Tuning a nanobody against a TauD/TfdA-like protein

Our target was a TauD/TfdA-like domain-containing protein from Acidimicrobiales.

Target sequence: MTPAAWKITPLGAALGARVEGVDLRSLSDEAWEAVDVLFSEYLVLAFPDQSLTPAQHVAIGEHFGDPFLHPFLTPIPEHPAILEVLKEEHEIGTFGGEHWHCDISFQSPPAAVSLLLGHEIPPIGGDTLFANQFSAYETLSPQLQDLLEGLQAEHCYPNMAAAPTTAARHPLVRVHPVSGRKAIFVNSAFVSKIDGLADDESDMLLAMLEKHQTRTEFIIRVGWSPGQVLIWDNRATLHYAMNDYPGHRRRLQRVTAMERP

Starting nanobody, numbered sequentially along the chain: DVQLVESGGGLVQPGGSLRLSCAASESISKYLFMAWYRQGPGEQRELVAVIMSGGIAKYADSVKGRFTISRDNAKNMVYLLMSNLRPEDTAVYYCNRFGYRPWGQGTQVTVSS

Predicted structure:
């Protein structure tokens, strides 16, 4: 059960909890079981005030699965599993996170869990939105549920080497391996077509799905502080990084754990 | 659906330069990857350059060091600056969201003496 020292605060009705009184560096097996129970319930966990080394960040991710080594993006020195998410004070325009997506769906198996550590956080802005994909599936009419369960889509990431693009095929509806709940598993960052449909049918269905998947009722907004770790379930959520902190540096580091076979 | 209109093609001598433009009918900031493709006579369409919403760009080996992709989200524009052009760069050039259809009409680039 949850240790008595832990304070659990729901972040909103759709999903998410803040978990205070936890030191991720030194969890017992029993404490890890409690984290797993909370994670299954809330899909997004925020742990404030953590002091992790890069090695400890990777080790925490290894609880959830093998770390992903990104074929396109450059990791931090000496830690190939850690990607830096950085926007400098002087940079103008967009960065890579201001769209709805889940991480690493172009792999088979896909990403299970992402772990993002805040290092330098703007005083206001730079929040992360999450959208519950169990709710998105469960609120569809039964006829649309049946339609989607028969479909698959290719998730692609561009690879400019002479080799083909990195791609993996997944069903549009996935049964979560822990909870058994069904989630819509598409995102507009990596998916551009649905197998077996004409191009215009695929485009229209994907557009309808994105509008539905990101309905206000499914969304929470999570603020950042230095030392906060967010852990989220890529199989059951979409996320969106706000780009609303002009003139302020924002630096975070991400580890992604791949789903075990 | 976003509509994409390519322009800036033309006839140019070997070693010359062109700047292609791609105008989008709506905001492109929500698309992680925007790309330029090309299709030469009797050839398959090939990916030439891709740019992430954060500005990181990658290029096919055949154009690396000669072409530069950029995007201007304020103007909903994607650009391809081509320099040191060669006859083998002759193609219809297309702008699109990576992996997405349908295609625009493209813009013809012809490199010949």
């Amino acid at each position: 059960m949850t240790p008595a020292a832990w304070k659990i605060t729901p972040l909103g009705a759709a999903l998410g909890a803040r978990v205070e009184g936890v030191d991720l560096r030194s969890l017992s097996d029993e404490a890890w079981e409690a984290v797993d129970v909370l994670f299954s319930e809330y899909l997004v966990l925020a742990f404030p005030d953590q002091s992790l080394t890069p090695a400890q960040h990777v080790a925490i991710g290894e609880h959830f699965g093998d770390p992903f080594l990104h074929p396109f993006l450059t990791p931090i020195p000496e830690h190939p599993a850690i990607l830096e998410v950085l926007k400098e004070e002087h940079e103008i325009g967009t960065f890579g996170g201001e769209h709805w997506h889940c991480d690493i769906s172009f792999q088979s198996p896909p990403a299970a869990v992402s772990l993002l550590l805040g290092h330098e956080i703007p005083p206001i802005g730079g929040d992360t939105l999450f959208a519950n994909q169990f709710s998105a599936y469960e609120t569809l009419s039964p006829q649309l549920q049946d339609l989607l369960e028969g479909l698959q889509a290719e998730h692609c990431y561009p690879n400019m080497a002479a080799a083909p693009t990195t791609a993996a095929r997944h069903p549009l509806v996935r049964v979560h391996p822990v909870s058994g709940r069904k989630a819509i598993f598409v995102n507009s960052a990596f998916v551009s077509k649905i197998d077996g449909l004409a191009d215009d049918e695929s485009d229209m269905l994907l557009a309808m799905l994105e509008k539905h998947q990101t309905r206000t009722e499914f969304i929470i907004r999570v603020g950042w502080s230095p030392g906060q770790v967010l852990i989220w379930d890529n199989r059951a959520t979409l996320h969106y990084a706000m780009n609303d902190y002009p003139g302020h540096r924002r630096r975070l580091q991400r580890v992604t754990a791949m789903e075990r076979p | 659906d976003v509509q994409l209109v390519e322009s800036g093609g033309g006839l140019v001598q070997p070693g010359g330069s062109l700047r292609l433009s791609c105008a989008a009918s709506e905001s492109i900031s929500k698309y992680l990857f925007m790309a330029w493709y090309r299709q030469g006579p009797g050839e398959q369409r090939e990916l030439v350059a891709v740019i992430m919403s954060g500005g990181i760009a990658k290029y096919a080996d055949s154009v690396k060091g000669r072409f530069t992709i950029s995007r201007d989200n304020a103007k909903n524009m994607v650009y391809l600056l081509m320099s040191n052009l060669r006859p083998e760069d002759t193609a219809v050039y297309y702008c699109n969201r990576f992996g997405y259809r349908p295609w625009g009409q493209g813009t013809q680039v012809t490199v010949s003496s």

Every structure and binding effect you will meet here came from a prediction model, not from the bench.

Let's begin in the nanobody's CDR2 with Met52Trp. The methionine only grazed the target's Leu73 and Tyr157. This swap was predicted to impair binding severely. No reliable pose emerged, so we can only suspect that the indole was too bulky.

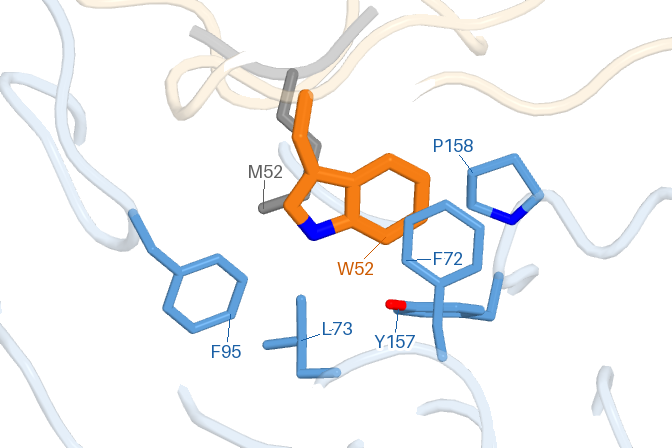
Met52Trp near target Leu73 and Tyr157, with the old side chain gray, the new one orange and target residues blue. Dashes in these pictures mark polar contacts in a single prediction; only those that persist from model to model count as bonds in the text.

Round two tried Phe33Arg in CDR1, where the ring lay against the target's Tyr157, Pro158 and Phe190. The predicted effect was strongly negative. The model could not place the binder with confidence, plausibly because a charged chain suits that ring-rich patch poorly.

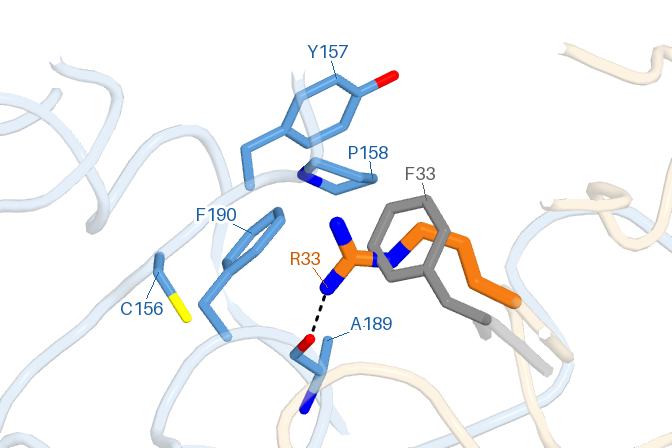
Phe33Arg with target Tyr157, Pro158 and Phe190.

Round three paired Ser29Asn in CDR1 with Lys58Gln in CDR2. The serine brushed target Thr94 and Glu98, while the lysine rested on Phe72 and Met160. Together they outperformed the starting design in silico, and this became the parent, the design that further swaps built on. Asn29 settled against Thr94, and Gln58 kept the Met160 contact while hydrogen bonding to the target backbone at Pro158 and Met160. Those bonds offer an attractive explanation, but neither swap was tested alone.

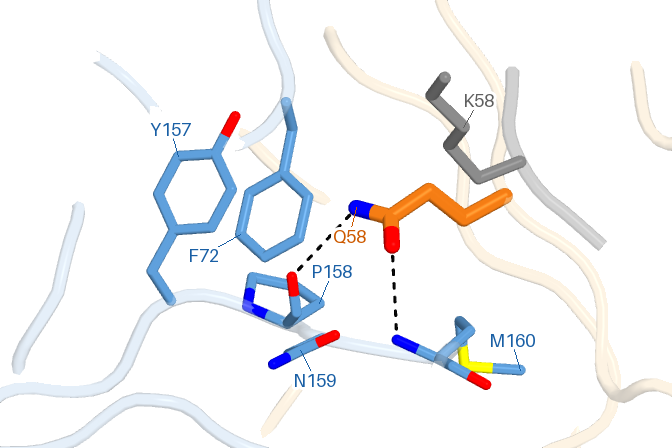
Lys58Gln with target Phe72, Pro158 and Met160.

Next came Ile56Arg, at a CDR2 residue in faint contact with target Leu73. It was computed to be unfavorable. The arginine did lean on Leu73, but a leucine offers nothing to a charge, which may have outweighed the added contact.

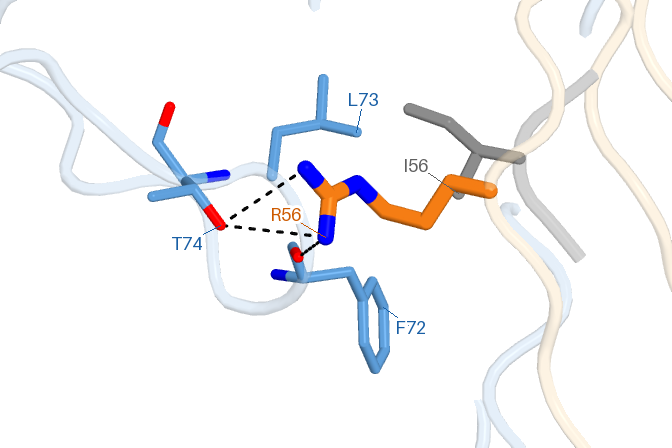
Ile56Arg beside target Phe72 and Leu73.

Round five took us to CDR3 with Gly99Lys. The glycine's backbone formed a hydrogen bond with target Ser192. The swap was predicted to improve binding and joined the parent. Lysine preserved that bond and laid its side chain against Cys156, probably using surface that glycine could not reach.

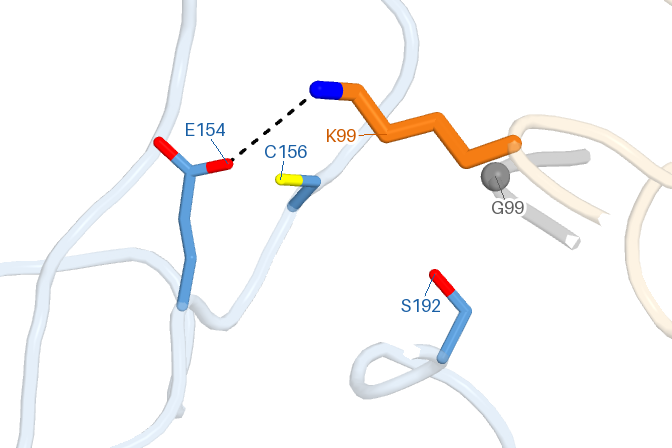
Gly99Lys with target Glu154, Cys156 and Ser192.

Back in CDR1, Leu32Arg replaced a side chain nestled against target His99, Ala189 and Phe190. It underperformed the parent in silico by a wide margin. Arginine touched the same residues, though the binder's Lys99 lost its bond to Ser192. Perhaps this largely nonpolar niche accommodated a long, charged group badly.

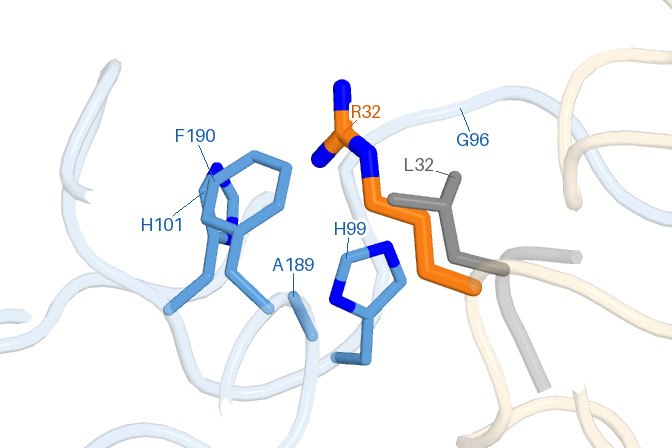
Leu32Arg with target His99, Ala189 and Phe190.

Round seven was Phe33Trp, again at the ring touching target Tyr157, Pro158 and Phe190. The computed result was highly unfavorable. Tryptophan lost Phe190, and elsewhere the binder gave up Gln58's bond to Met160 and a salt bridge from Arg101 to target Asp203. The larger ring seems to have nudged the whole interface out of place.

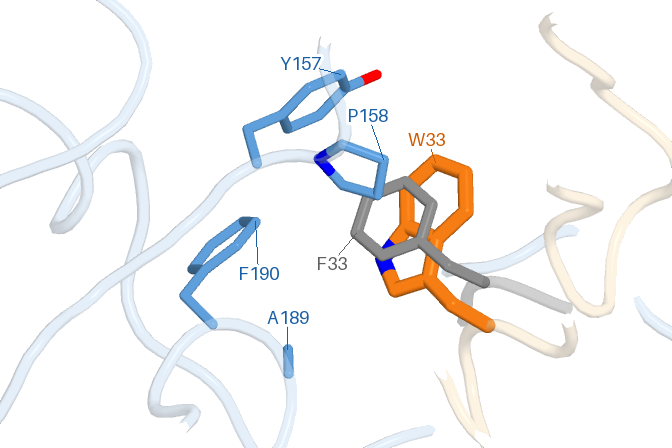
Phe33Trp with target Tyr157, Pro158 and Phe190.

Then we had Arg97Asn in CDR3, where the arginine scarcely reached target Ser188. Binding was predicted to be greatly impaired. Asparagine made no lasting contact. The binder's Lys99 left Cys156 and Ser192 for the backbone of Ser188, while its Leu32 and Ser53 picked up target Gly96. That rearrangement suggests Arg97 helped hold the loops in position despite touching so little.

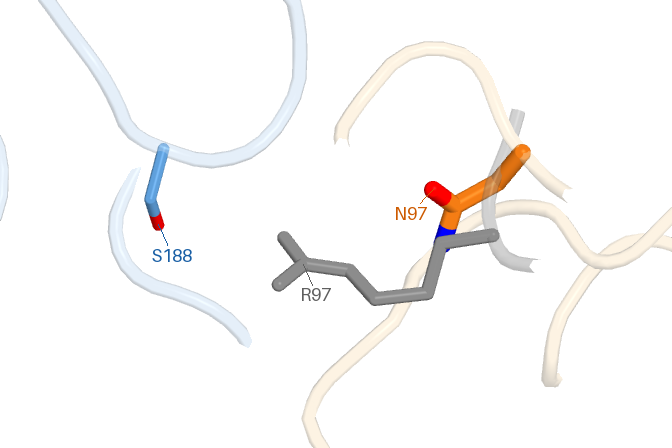
Arg97Asn near target Ser188.

In round nine, Phe33Leu put an aliphatic side chain where the ring met target Tyr157, Pro158 and Phe190. Here the predicted effect was sharply negative. Leucine held only Pro158. With arginine and tryptophan also faring badly, the site appeared to need phenylalanine's particular size and flat shape.

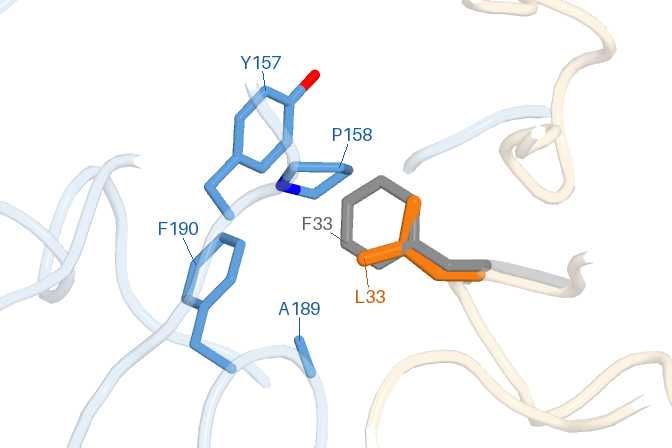
Phe33Leu with target Tyr157, Pro158 and Phe190.

Round ten brought Leu32Thr, at the leucine contacting target His99, Ala189 and Phe190. This version underperformed in silico. Threonine still touched His99 and Ala189, and even hydrogen bonded to the histidine, but Phe190 slipped away, as did the bridge from binder Arg101 to Asp203. As with arginine, a more polar residue apparently could not match leucine's nonpolar fit.

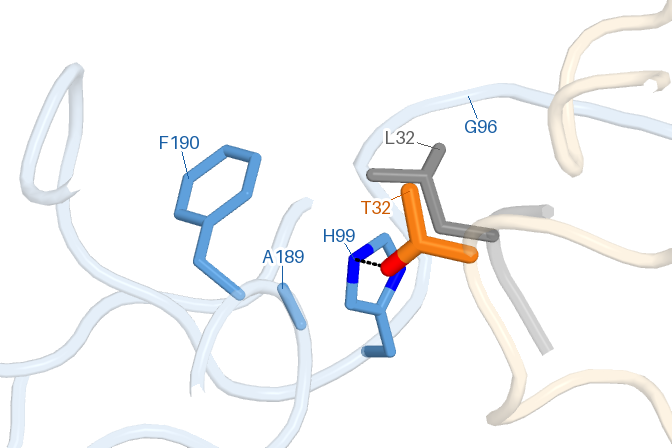
Leu32Thr with target His99, Ala189 and Phe190.

Round eleven combined Asn29Gln with Arg101Leu in CDR3. In the parent, Asn29 only skimmed target Thr94 and Glu98, whereas Arg101 lay along Lys193 and Asp199 and formed salt bridges with Asp199 and Asp203. The pair was computed to be very unfavorable. Gln29 rested on Thr94, Leu101 found no stable partner, and the binder's Lys99 lost its bond to Ser192. Removing the salt bridges was the likeliest cause, though the two swaps cannot be separated.

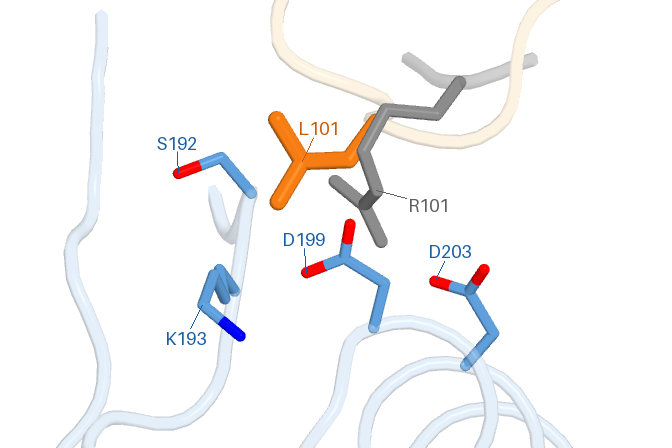
Arg101Leu with target Lys193, Asp199 and Asp203.

Staying in CDR3, Phe98Leu replaced a ring that spanned target Cys156, Tyr157 and Pro158. It was predicted to impair binding heavily. Leucine reached only Pro158, and although the binder's Tyr100 now touched Asp203, Arg101 lost its bridge to that residue. A broad aromatic face was probably needed to cover this stretch.

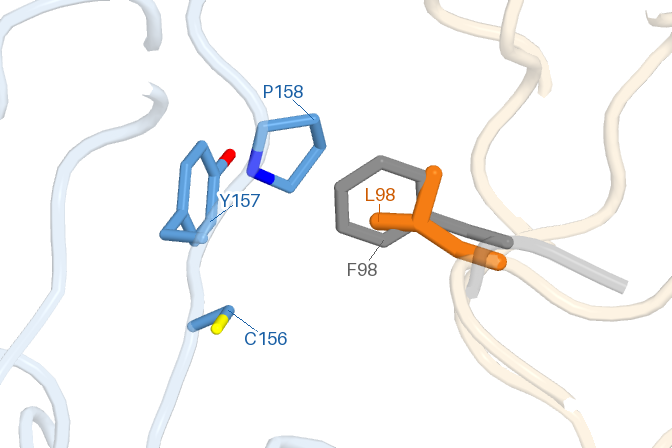
Phe98Leu with target Cys156, Tyr157 and Pro158.

Round thirteen was Tyr100Lys, at a CDR3 position with no consistent target contact. The predicted effect was positive, and the swap was carried forward. The new lysine hydrogen bonded to the target backbone at Ser188 and Val191. An amine on a flexible chain suits exposed carbonyl oxygens, and these bonds evidently made up for neighboring Lys99 losing its bond to Ser192.

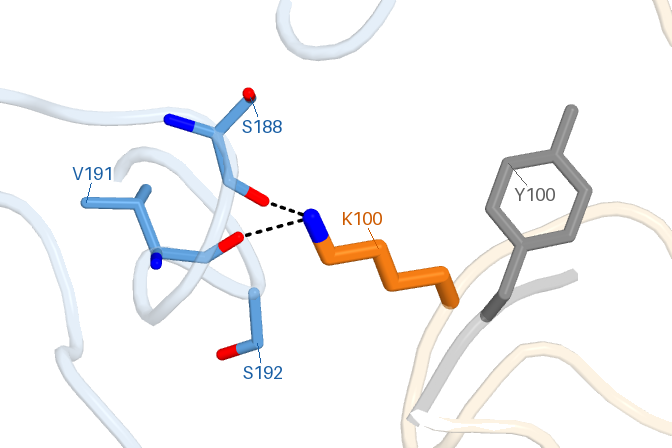
Tyr100Lys with target Ser188, Val191 and Ser192.

Round fourteen joined Gly54Tyr in CDR2 to Phe98Val. The glycine lightly touched target Thr94, Phe95 and Gly96, and the phenylalanine covered Cys156, Tyr157 and Pro158. In silico, the combination badly underperformed the parent. Tyr54 leaned on Gly96, while Val98 retained only Pro158. The binder's Leu47 and Val50 gained contacts with Pro158 and Met160, respectively, but Gln58 lost both bonds to the target backbone. This echoed Phe98Leu, although the tyrosine may have contributed too.

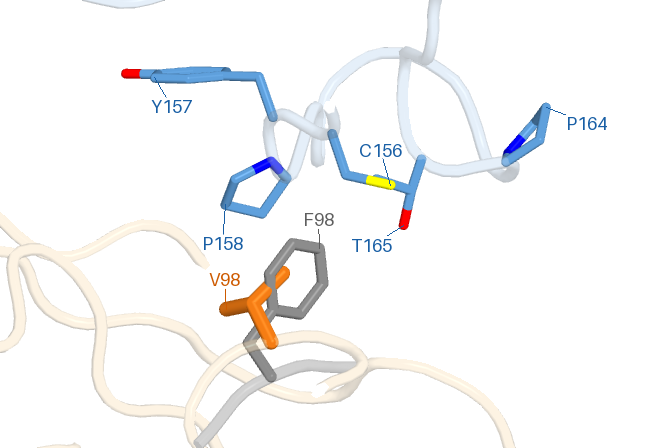
Phe98Val with target Cys156, Tyr157 and Pro158.

With Met52Glu we returned to the methionine, which now just brushed target Tyr157. Predicted binding was essentially unchanged, so the parent stayed. Glutamate formed a hydrogen bond to Tyr157, and the cost of pulling its charge out of water may have canceled that gain. Unlike tryptophan, a side chain of similar size seemed to fit.

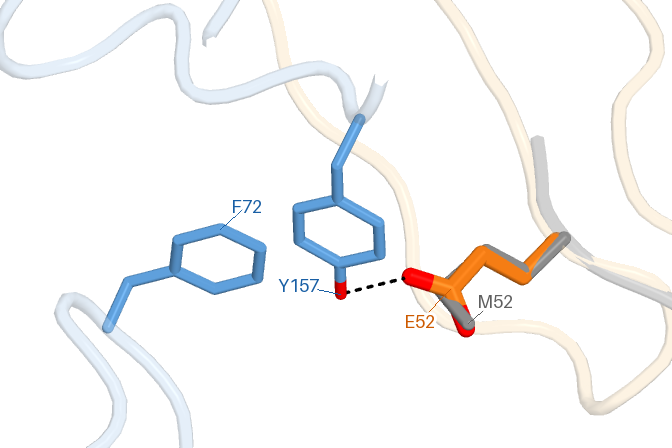
Met52Glu with target Phe72 and Tyr157.

So the best design was the one from round thirteen, carrying Ser29Asn, Lys58Gln, Gly99Lys and Tyr100Lys. It far outperformed the start in silico, with a confidently modelled interface in which the binder's Lys99 also formed a salt bridge with target Glu154.

Final sequence: DVQLVESGGGLVQPGGSLRLSCAASESINKYLFMAWYRQGPGEQRELVAVIMSGGIAQYADSVKGRFTISRDNAKNMVYLLMSNLRPEDTAVYYCNRFKKRPWGQGTQVTVSS

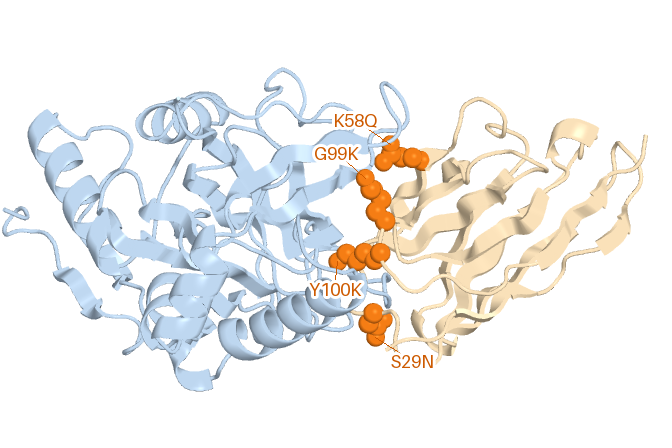
The final complex, with the target pale blue, the binder pale orange and side chains that differ from the start as orange spheres.

What, then, does this target want? The predictions favored a closely fitted nonpolar center: phenylalanines at binder positions 33 and 98, both on the target's Tyr157 and Pro158, and leucine at 32 against its His99 and Phe190. Around that center they favored long polar side chains with definite partners. The binder's Lys99 reached Cys156 and Glu154, Lys100 bonded to the backbone of Ser188 and Val191, and Arg101 paired with Asp199 and Asp203. Gln58 bonded to the backbone of Pro158 and Met160, though its benefit was seen only alongside Asn29.

The predictions argued against shrinking either phenylalanine, putting tryptophan at binder positions 33 or 52, placing arginine at 32, 33 or 56, and trading Arg97 for asparagine despite its slight contact. And as Thr32 and Glu52 showed, an extra hydrogen bond did not guarantee better predicted binding. The favored designs added such bonds while leaving the nonpolar center intact.